# Side-chain swaps in a minibinder against a fungal HPt domain

The site on this HPt domain-containing protein from Sordariomycetes poses a mixed chemical problem. A binder must cover nonpolar side chains on the target's helices while accommodating polar neighbours and an acidic loop.

Target sequence: MAELGDNVDRATFDQILEMDDSEEDREFSKPLIMGFFEQAAETFDKMDVALKQKNLKELYALGHFLKGSSATLGFTKVRDSCQIIQQYGNGVTLDNTPEPDQGVCISQIASALTQAKRDMEELKKLLLVFFNAEI

Starting binder, 63 residues: MSASEILRRALRELKEVIEKIKEGMSFEDALKELEEKIRDFPDWLRTQFAEFLRKYARRLRRR

All structures, and every gain, loss or tie reported here, are computed estimates rather than measurements. Each variant is built from and compared with the incumbent, the best design so far. Target residues are labelled as such; all others belong to the binder.

## 1. Leu11→Met/Arg59→Glu

This variant scores level with the incumbent and is not kept. In helix 1, Leu11 touches target Gln15, Met19 and Phe28, whereas Met11 keeps only target Met19. In helix 3, Glu59 gives up the salt bridge to target Glu27. The binder shifts and Lys15 pairs with target Asp21, which may offset the losses.

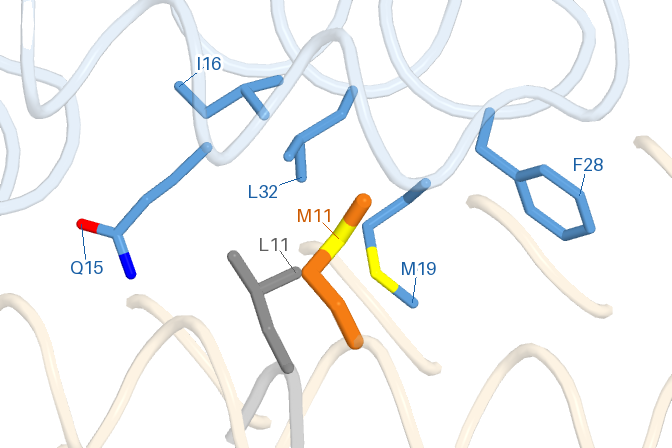
Leu11→Met near target Gln15, Met19 and Phe28, with the old side chain gray, the new one orange and target residues blue. These views use one predicted model apiece and draw its polar contacts as dashes; a bond that most other predictions lack is treated as absent in the text.

## 2. Leu11→Lys

The score again barely moves, so the incumbent stays. In a shifted pose, Lys11 leaves target Gln15 but still lies against target Met19 and Phe28, hydrogen-bonds to the former's backbone and forms a salt bridge with target Asp21. Lysine's long hydrocarbon stem plausibly stands in for leucine while its charge reaches the loop.

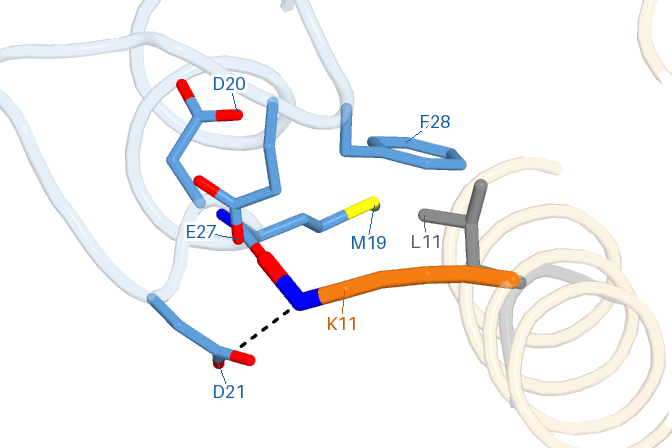
Leu11→Lys near target Met19, Asp21 and Phe28, with the old binder superposed on the new pose.

## 3. Phe52→Ile

This swap makes no appreciable difference in silico and is dropped. The helix 3 side chain trades target Glu27 and Phe28 for target Leu32, and Trp44 loses its hydrogen bond to target Ser69. One nonpolar contact apparently substitutes for another.

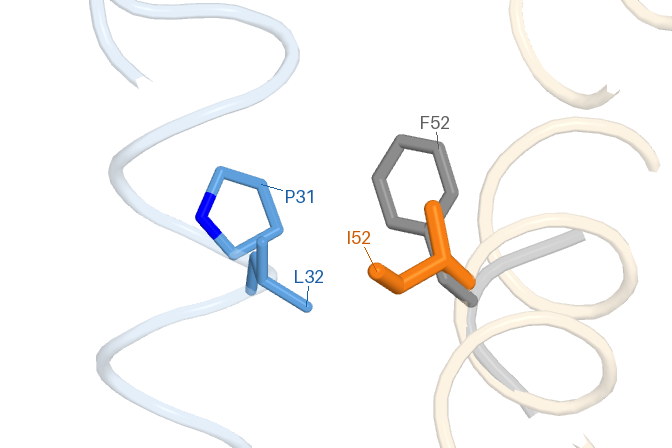
Phe52→Ile near target Pro31 and Leu32, with the old binder overlaid on the new pose.

## 4. Trp44→Phe

Phe44 is predicted to stabilize the complex greatly, and the variant becomes the incumbent. Near the start of helix 3, both rings contact target Leu32, Phe36, Gln39, Ser69 and Leu73. Phenylalanine loses target Phe65 and the hydrogen bond to target Ser69, but gains target Gly35, while Leu45 reaches target Thr72. The smaller, wholly nonpolar ring probably sits better in this largely hydrophobic pocket.

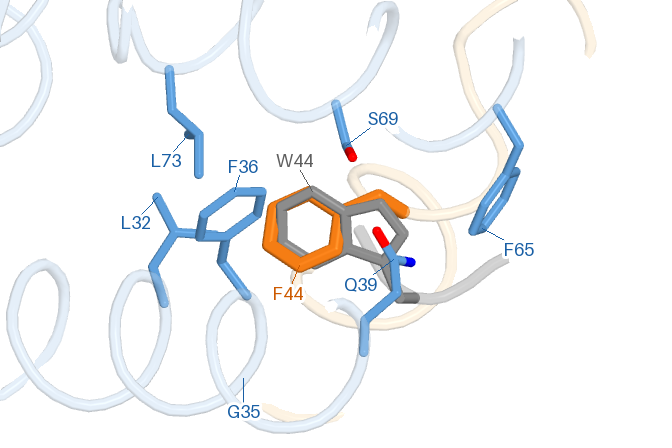
Trp44→Phe among target Leu32, Gly35, Phe36, Gln39, Phe65, Ser69 and Leu73.

## 5. Ala3→Pro/Phe52→Tyr/Tyr56→Lys

The trio outperforms the incumbent in silico and is carried forward. Pro3, early in helix 1, keeps the contact with target Ala71, and Tyr52 keeps those with target Glu27 and Phe28. In helix 3, Tyr56 had no stable partner, but Lys56 forms a salt bridge with target Asp21. Charge pairing is a plausible cause, although no swap is isolated.

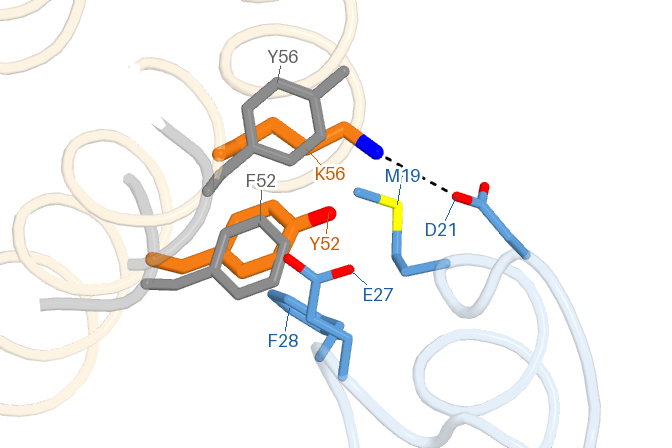
Phe52→Tyr/Tyr56→Lys beside target Met19, Asp21, Glu27 and Phe28.

## 6. Leu14→Phe/Arg59→Glu

This pair scores below the incumbent and is discarded. In helix 1, Phe14 retains target Met19 but loses target Phe28. Glu59 replaces salt bridges to target Asp25 and Glu27 with a negative charge near target Asp21. Repulsion may contribute, but the same swap was tolerated in variant 1, so any cost seems to depend on context.

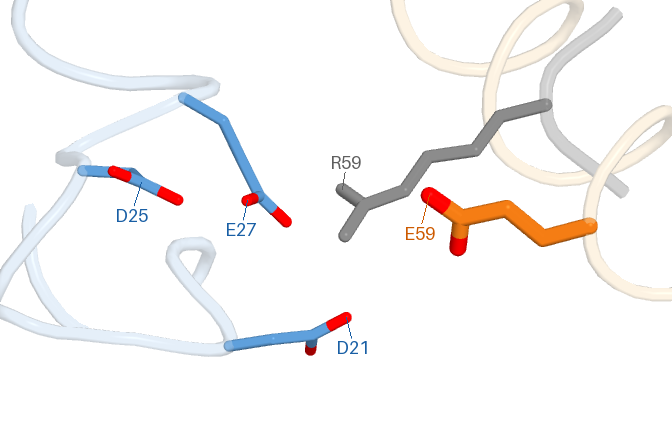
Arg59→Glu near target Asp21, Asp25 and Glu27.

## 7. Leu11→Ile/Phe41→Leu/Leu45→Ala

These swaps are predicted to stabilize the complex, and all are retained. Ile11 holds target Gln15 and Met19 but releases target Phe28. Loop residue 41, previously without a steady contact, grazes target Thr72, while Ala45 in helix 3 leaves that threonine and only brushes target Leu32. Pro3 and Pro42 now rest on target Thr72, and Pro42 also on target Ser69. Reduced bulk may let this end settle closer.

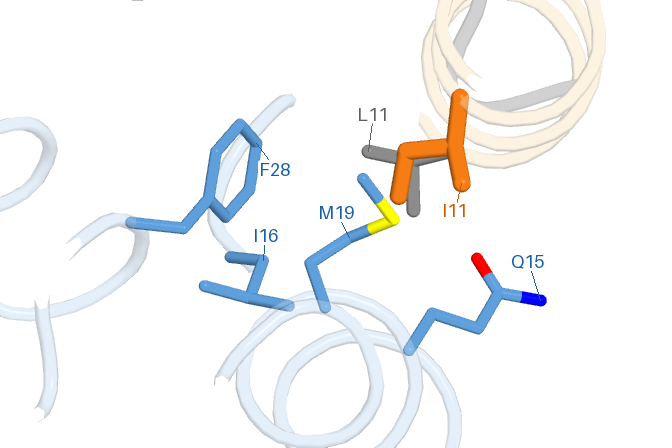
Leu11→Ile beside target Gln15, Ile16, Met19 and Phe28.

## 8. Asp43→Leu/Phe44→Tyr/Lys56→Pro

The variant underperforms badly in silico and is set aside. Position 43 makes no lasting contact with either side chain. Tyr44 keeps most pocket contacts and hydrogen-bonds to target Ser69, but partly burying a hydroxyl may be costly. Pro56 removes the bridge to target Asp21 and could distort helix 3, where Arg59 also loses target Glu27. These effects cannot be separated.

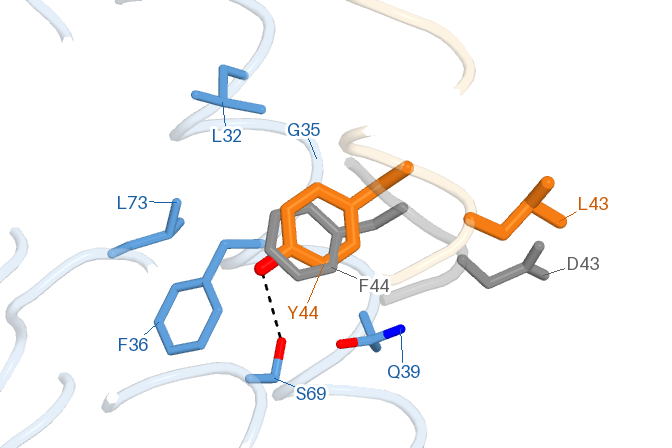
Asp43→Leu/Phe44→Tyr, with target Leu32, Gly35, Phe36, Gln39, Ser69 and Leu73.

## 9. Phe44→Arg/Gln48→Tyr

A large destabilization is predicted, leaving the incumbent in place. Arg44 touches target Gln39 and hydrogen-bonds to the backbone of target Gly35, abandoning the pocket's hydrophobic side chains. One turn along, Tyr48 keeps target Pro31 and Leu32 and adds target Phe28 and hydrogen bonds to the target backbone. The vacated pocket probably outweighs those additions.

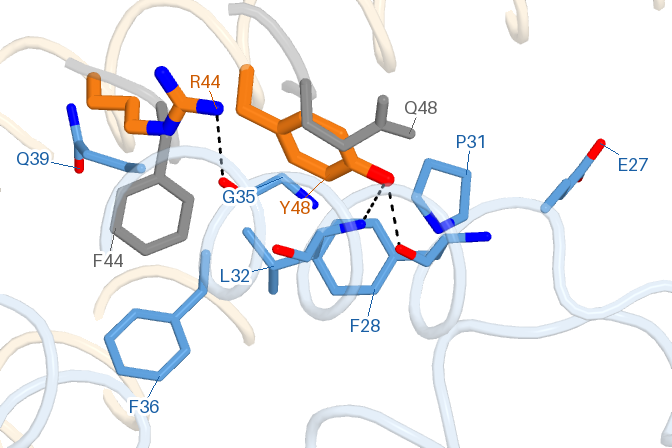
Phe44→Arg/Gln48→Tyr along target Phe28, Pro31, Leu32, Gly35, Phe36 and Gln39.

## 10. Arg61→Lys

The variant ties with the incumbent and is not adopted. Neither side chain engages the target from the end of helix 3, and the charge is conserved.

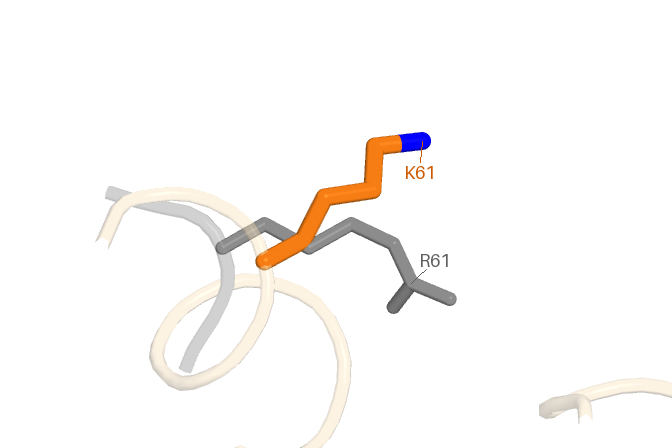
Arg61→Lys, with no target residue close enough to draw.

## 11. Leu7→His/Phe44→Lys

This combination scores far below the incumbent and is rejected. Its placement on the target is too uncertain to assign contacts. Leu7 in helix 1 had covered target Ile16 and Thr72, and Phe44 had filled the pocket. Making both positions polar likely weakens hydrophobic anchoring.

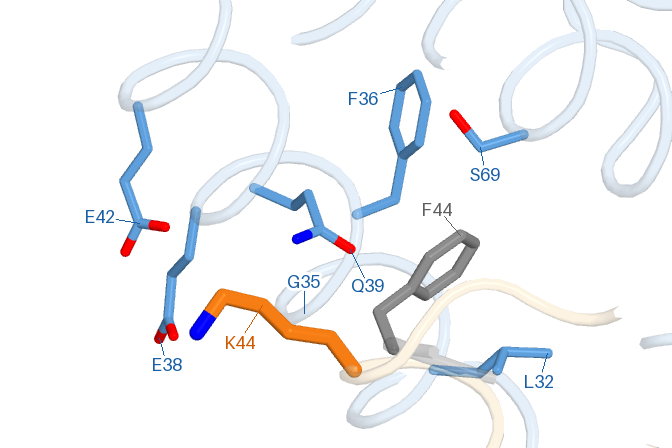
Phe44→Lys, drawn with target Leu32, Gly35, Phe36, Gln39 and Ser69.

## 12. Arg9→Gln/Gln48→Val/Arg59→Glu

Predicted stability is essentially unchanged, and the incumbent stands. Position 9 in helix 1 remains without a partner. Val48 adds target Phe28 to the contacts with target Pro31 and Leu32. Glu59 loses target Glu27 and approaches the like-charged target Asp21, while Lys55 gains a bridge to target Asp25. Gains and losses may cancel.

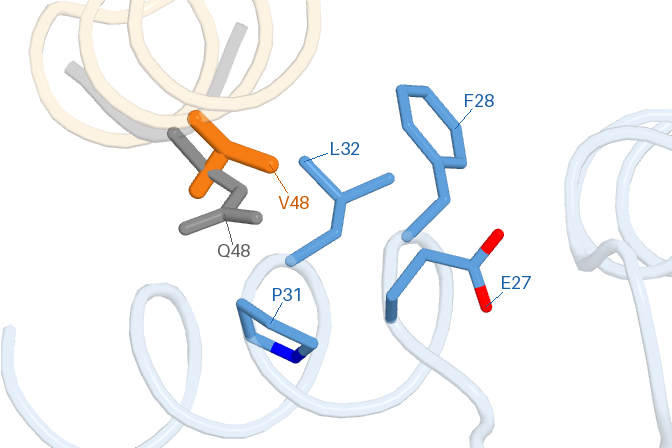
Gln48→Val near target Glu27, Phe28, Pro31 and Leu32.

## 13. Leu7→Ala/Gln48→Ile/Tyr52→Arg

These swaps underperform by a wide margin in silico, and none is kept. Ala7 retains target Thr72 but loses target Ile16, while Ile48 packs much as valine did. Arg52 preserves tyrosine's hydrogen bond to the target Met19 backbone and bridges to target Asp21 and Glu27, but stops packing against that methionine. Reduced nonpolar coverage may matter, though the contacts do not readily explain so large a drop.

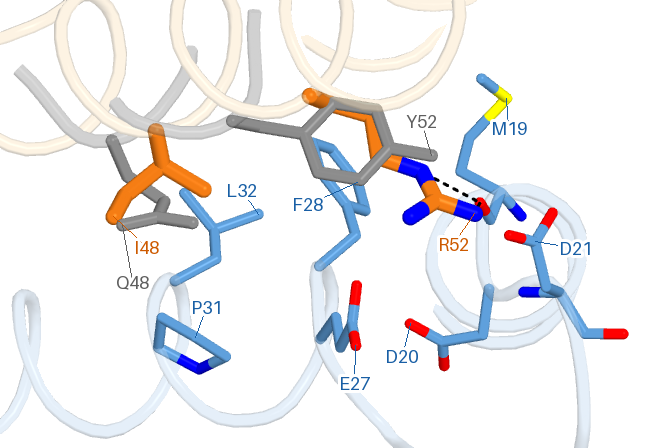
Gln48→Ile/Tyr52→Arg near target Met19, Asp21, Glu27, Phe28 and Leu32.

## 14. Phe49→Tyr

The added hydroxyl is predicted to destabilize the complex, so Phe49 stays. Either ring reaches target Phe28 from helix 3, but with tyrosine, Pro3, Leu7 and Pro42 all lose target Thr72, and Leu7 gains target Thr12. The hydroxyl finds no hydrogen-bond partner on the target and may disturb the binder's seating.

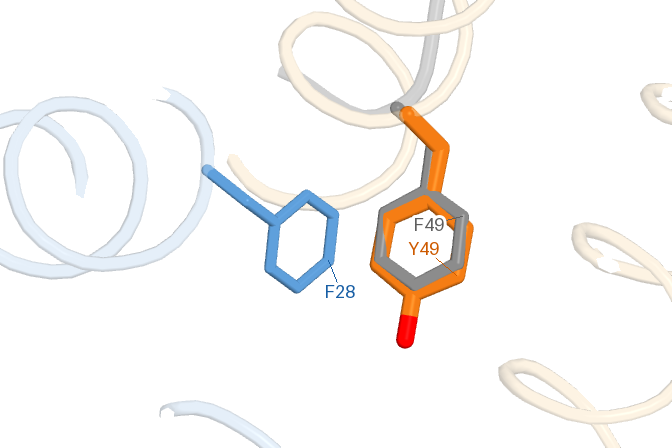
Phe49→Tyr beside target Phe28.

## 15. Leu7→Thr

Thr7 scores on a par with the incumbent and is not retained. It loses target Ile16 but touches target Thr12 and Thr72, hydrogen-bonding to the latter's backbone, while Pro3 loses target Thr72. The polar contact may compensate for the lost packing.

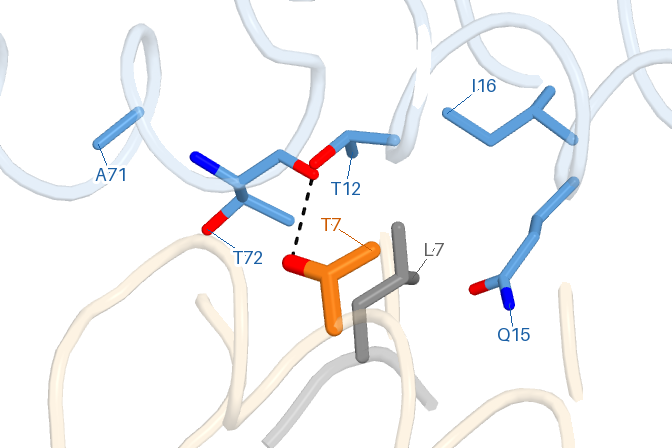
Leu7→Thr among target Thr12, Gln15, Ile16, Ala71 and Thr72.

## 16. Arg8→Ile/Leu14→Phe

The pair scores above the incumbent and replaces it. Ile8 lies against target Gln15 from helix 1, as arginine did, and Phe14 keeps target Met19 while losing target Phe28. Gln48 now packs on target Phe28 and hydrogen-bonds to its backbone, and Phe49 reaches target Met19. Repacking may help, but Phe14 and the same Gln48 contacts also appeared in the lower-scoring variant 6, so they cannot claim the gain alone.

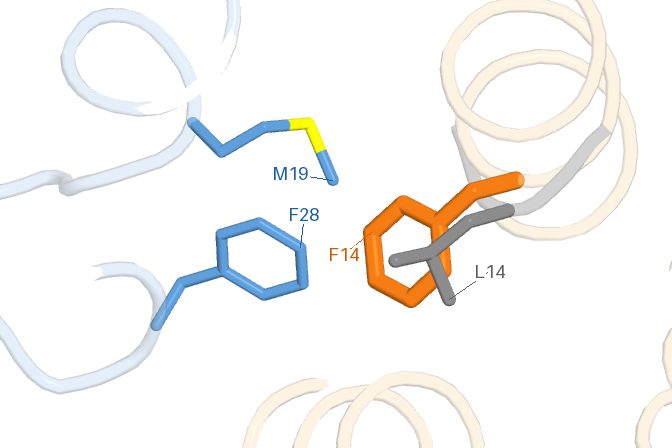
Leu14→Phe beside target Met19 and Phe28.

## 17. Ala45→Asn/Phe49→Leu/Arg59→Glu

The variant is predicted to destabilize the complex severely and is discarded. No reliable pose emerges. The swaps put a polar group where Ala45 skimmed target Leu32, remove the ring covering target Met19 and Phe28, and reverse the charge facing target Glu27. Because Glu59 is tolerated in variants 1 and 12, the other swaps are the likelier causes.

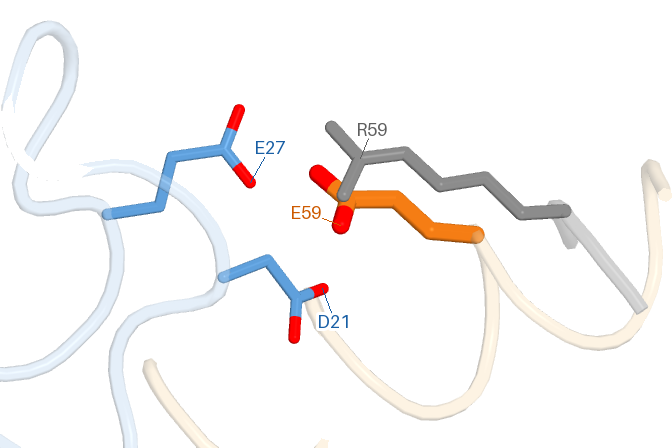
Arg59→Glu near target Asp21 and Glu27, with the variant superposed on the earlier design's pose.

## What the predictions favor

The best design is variant 16, which also carries the swaps of variants 4, 5 and 7. It scores far above the start, with a confidently predicted interface.

Final sequence: MSPSEILIRAIREFKEVIEKIKEGMSFEDALKELEEKIRDLPDFARTQFAEYLRKKARRLRRR

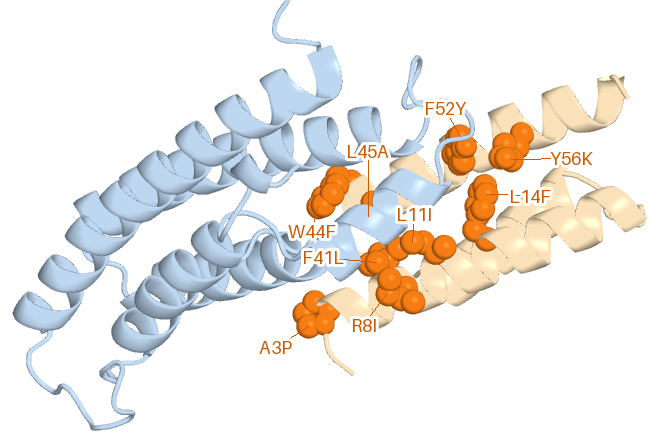
The final complex, with the target pale blue, the binder pale orange and side chains that differ from the start as orange spheres.

The predictions favor phenylalanine at position 44, against target Leu32, Gly35, Phe36 and Leu73; this is the only gain traced to a single swap. Around target Met19 and Phe28 they favor nonpolar coverage from Ile11, Phe14, Phe49 and Tyr52, with Gln48 bonding to the target backbone. Positions 7, 11 and 52 tolerate some alternatives.

Near target Thr72, the favored arrangement combines compact residues at 41 and 45 with packing by Pro3, Leu7 and Pro42. At the acidic loop, Lys56 and Arg59 complement target Asp21 and Glu27, although the latter bridge is sometimes dispensable.

The models argue against tryptophan at 44 and tyrosine at 49. On weaker evidence from combined swaps, they also disfavor polar or charged side chains at 44, proline at 56, and added salt bridges that come at the expense of hydrophobic packing.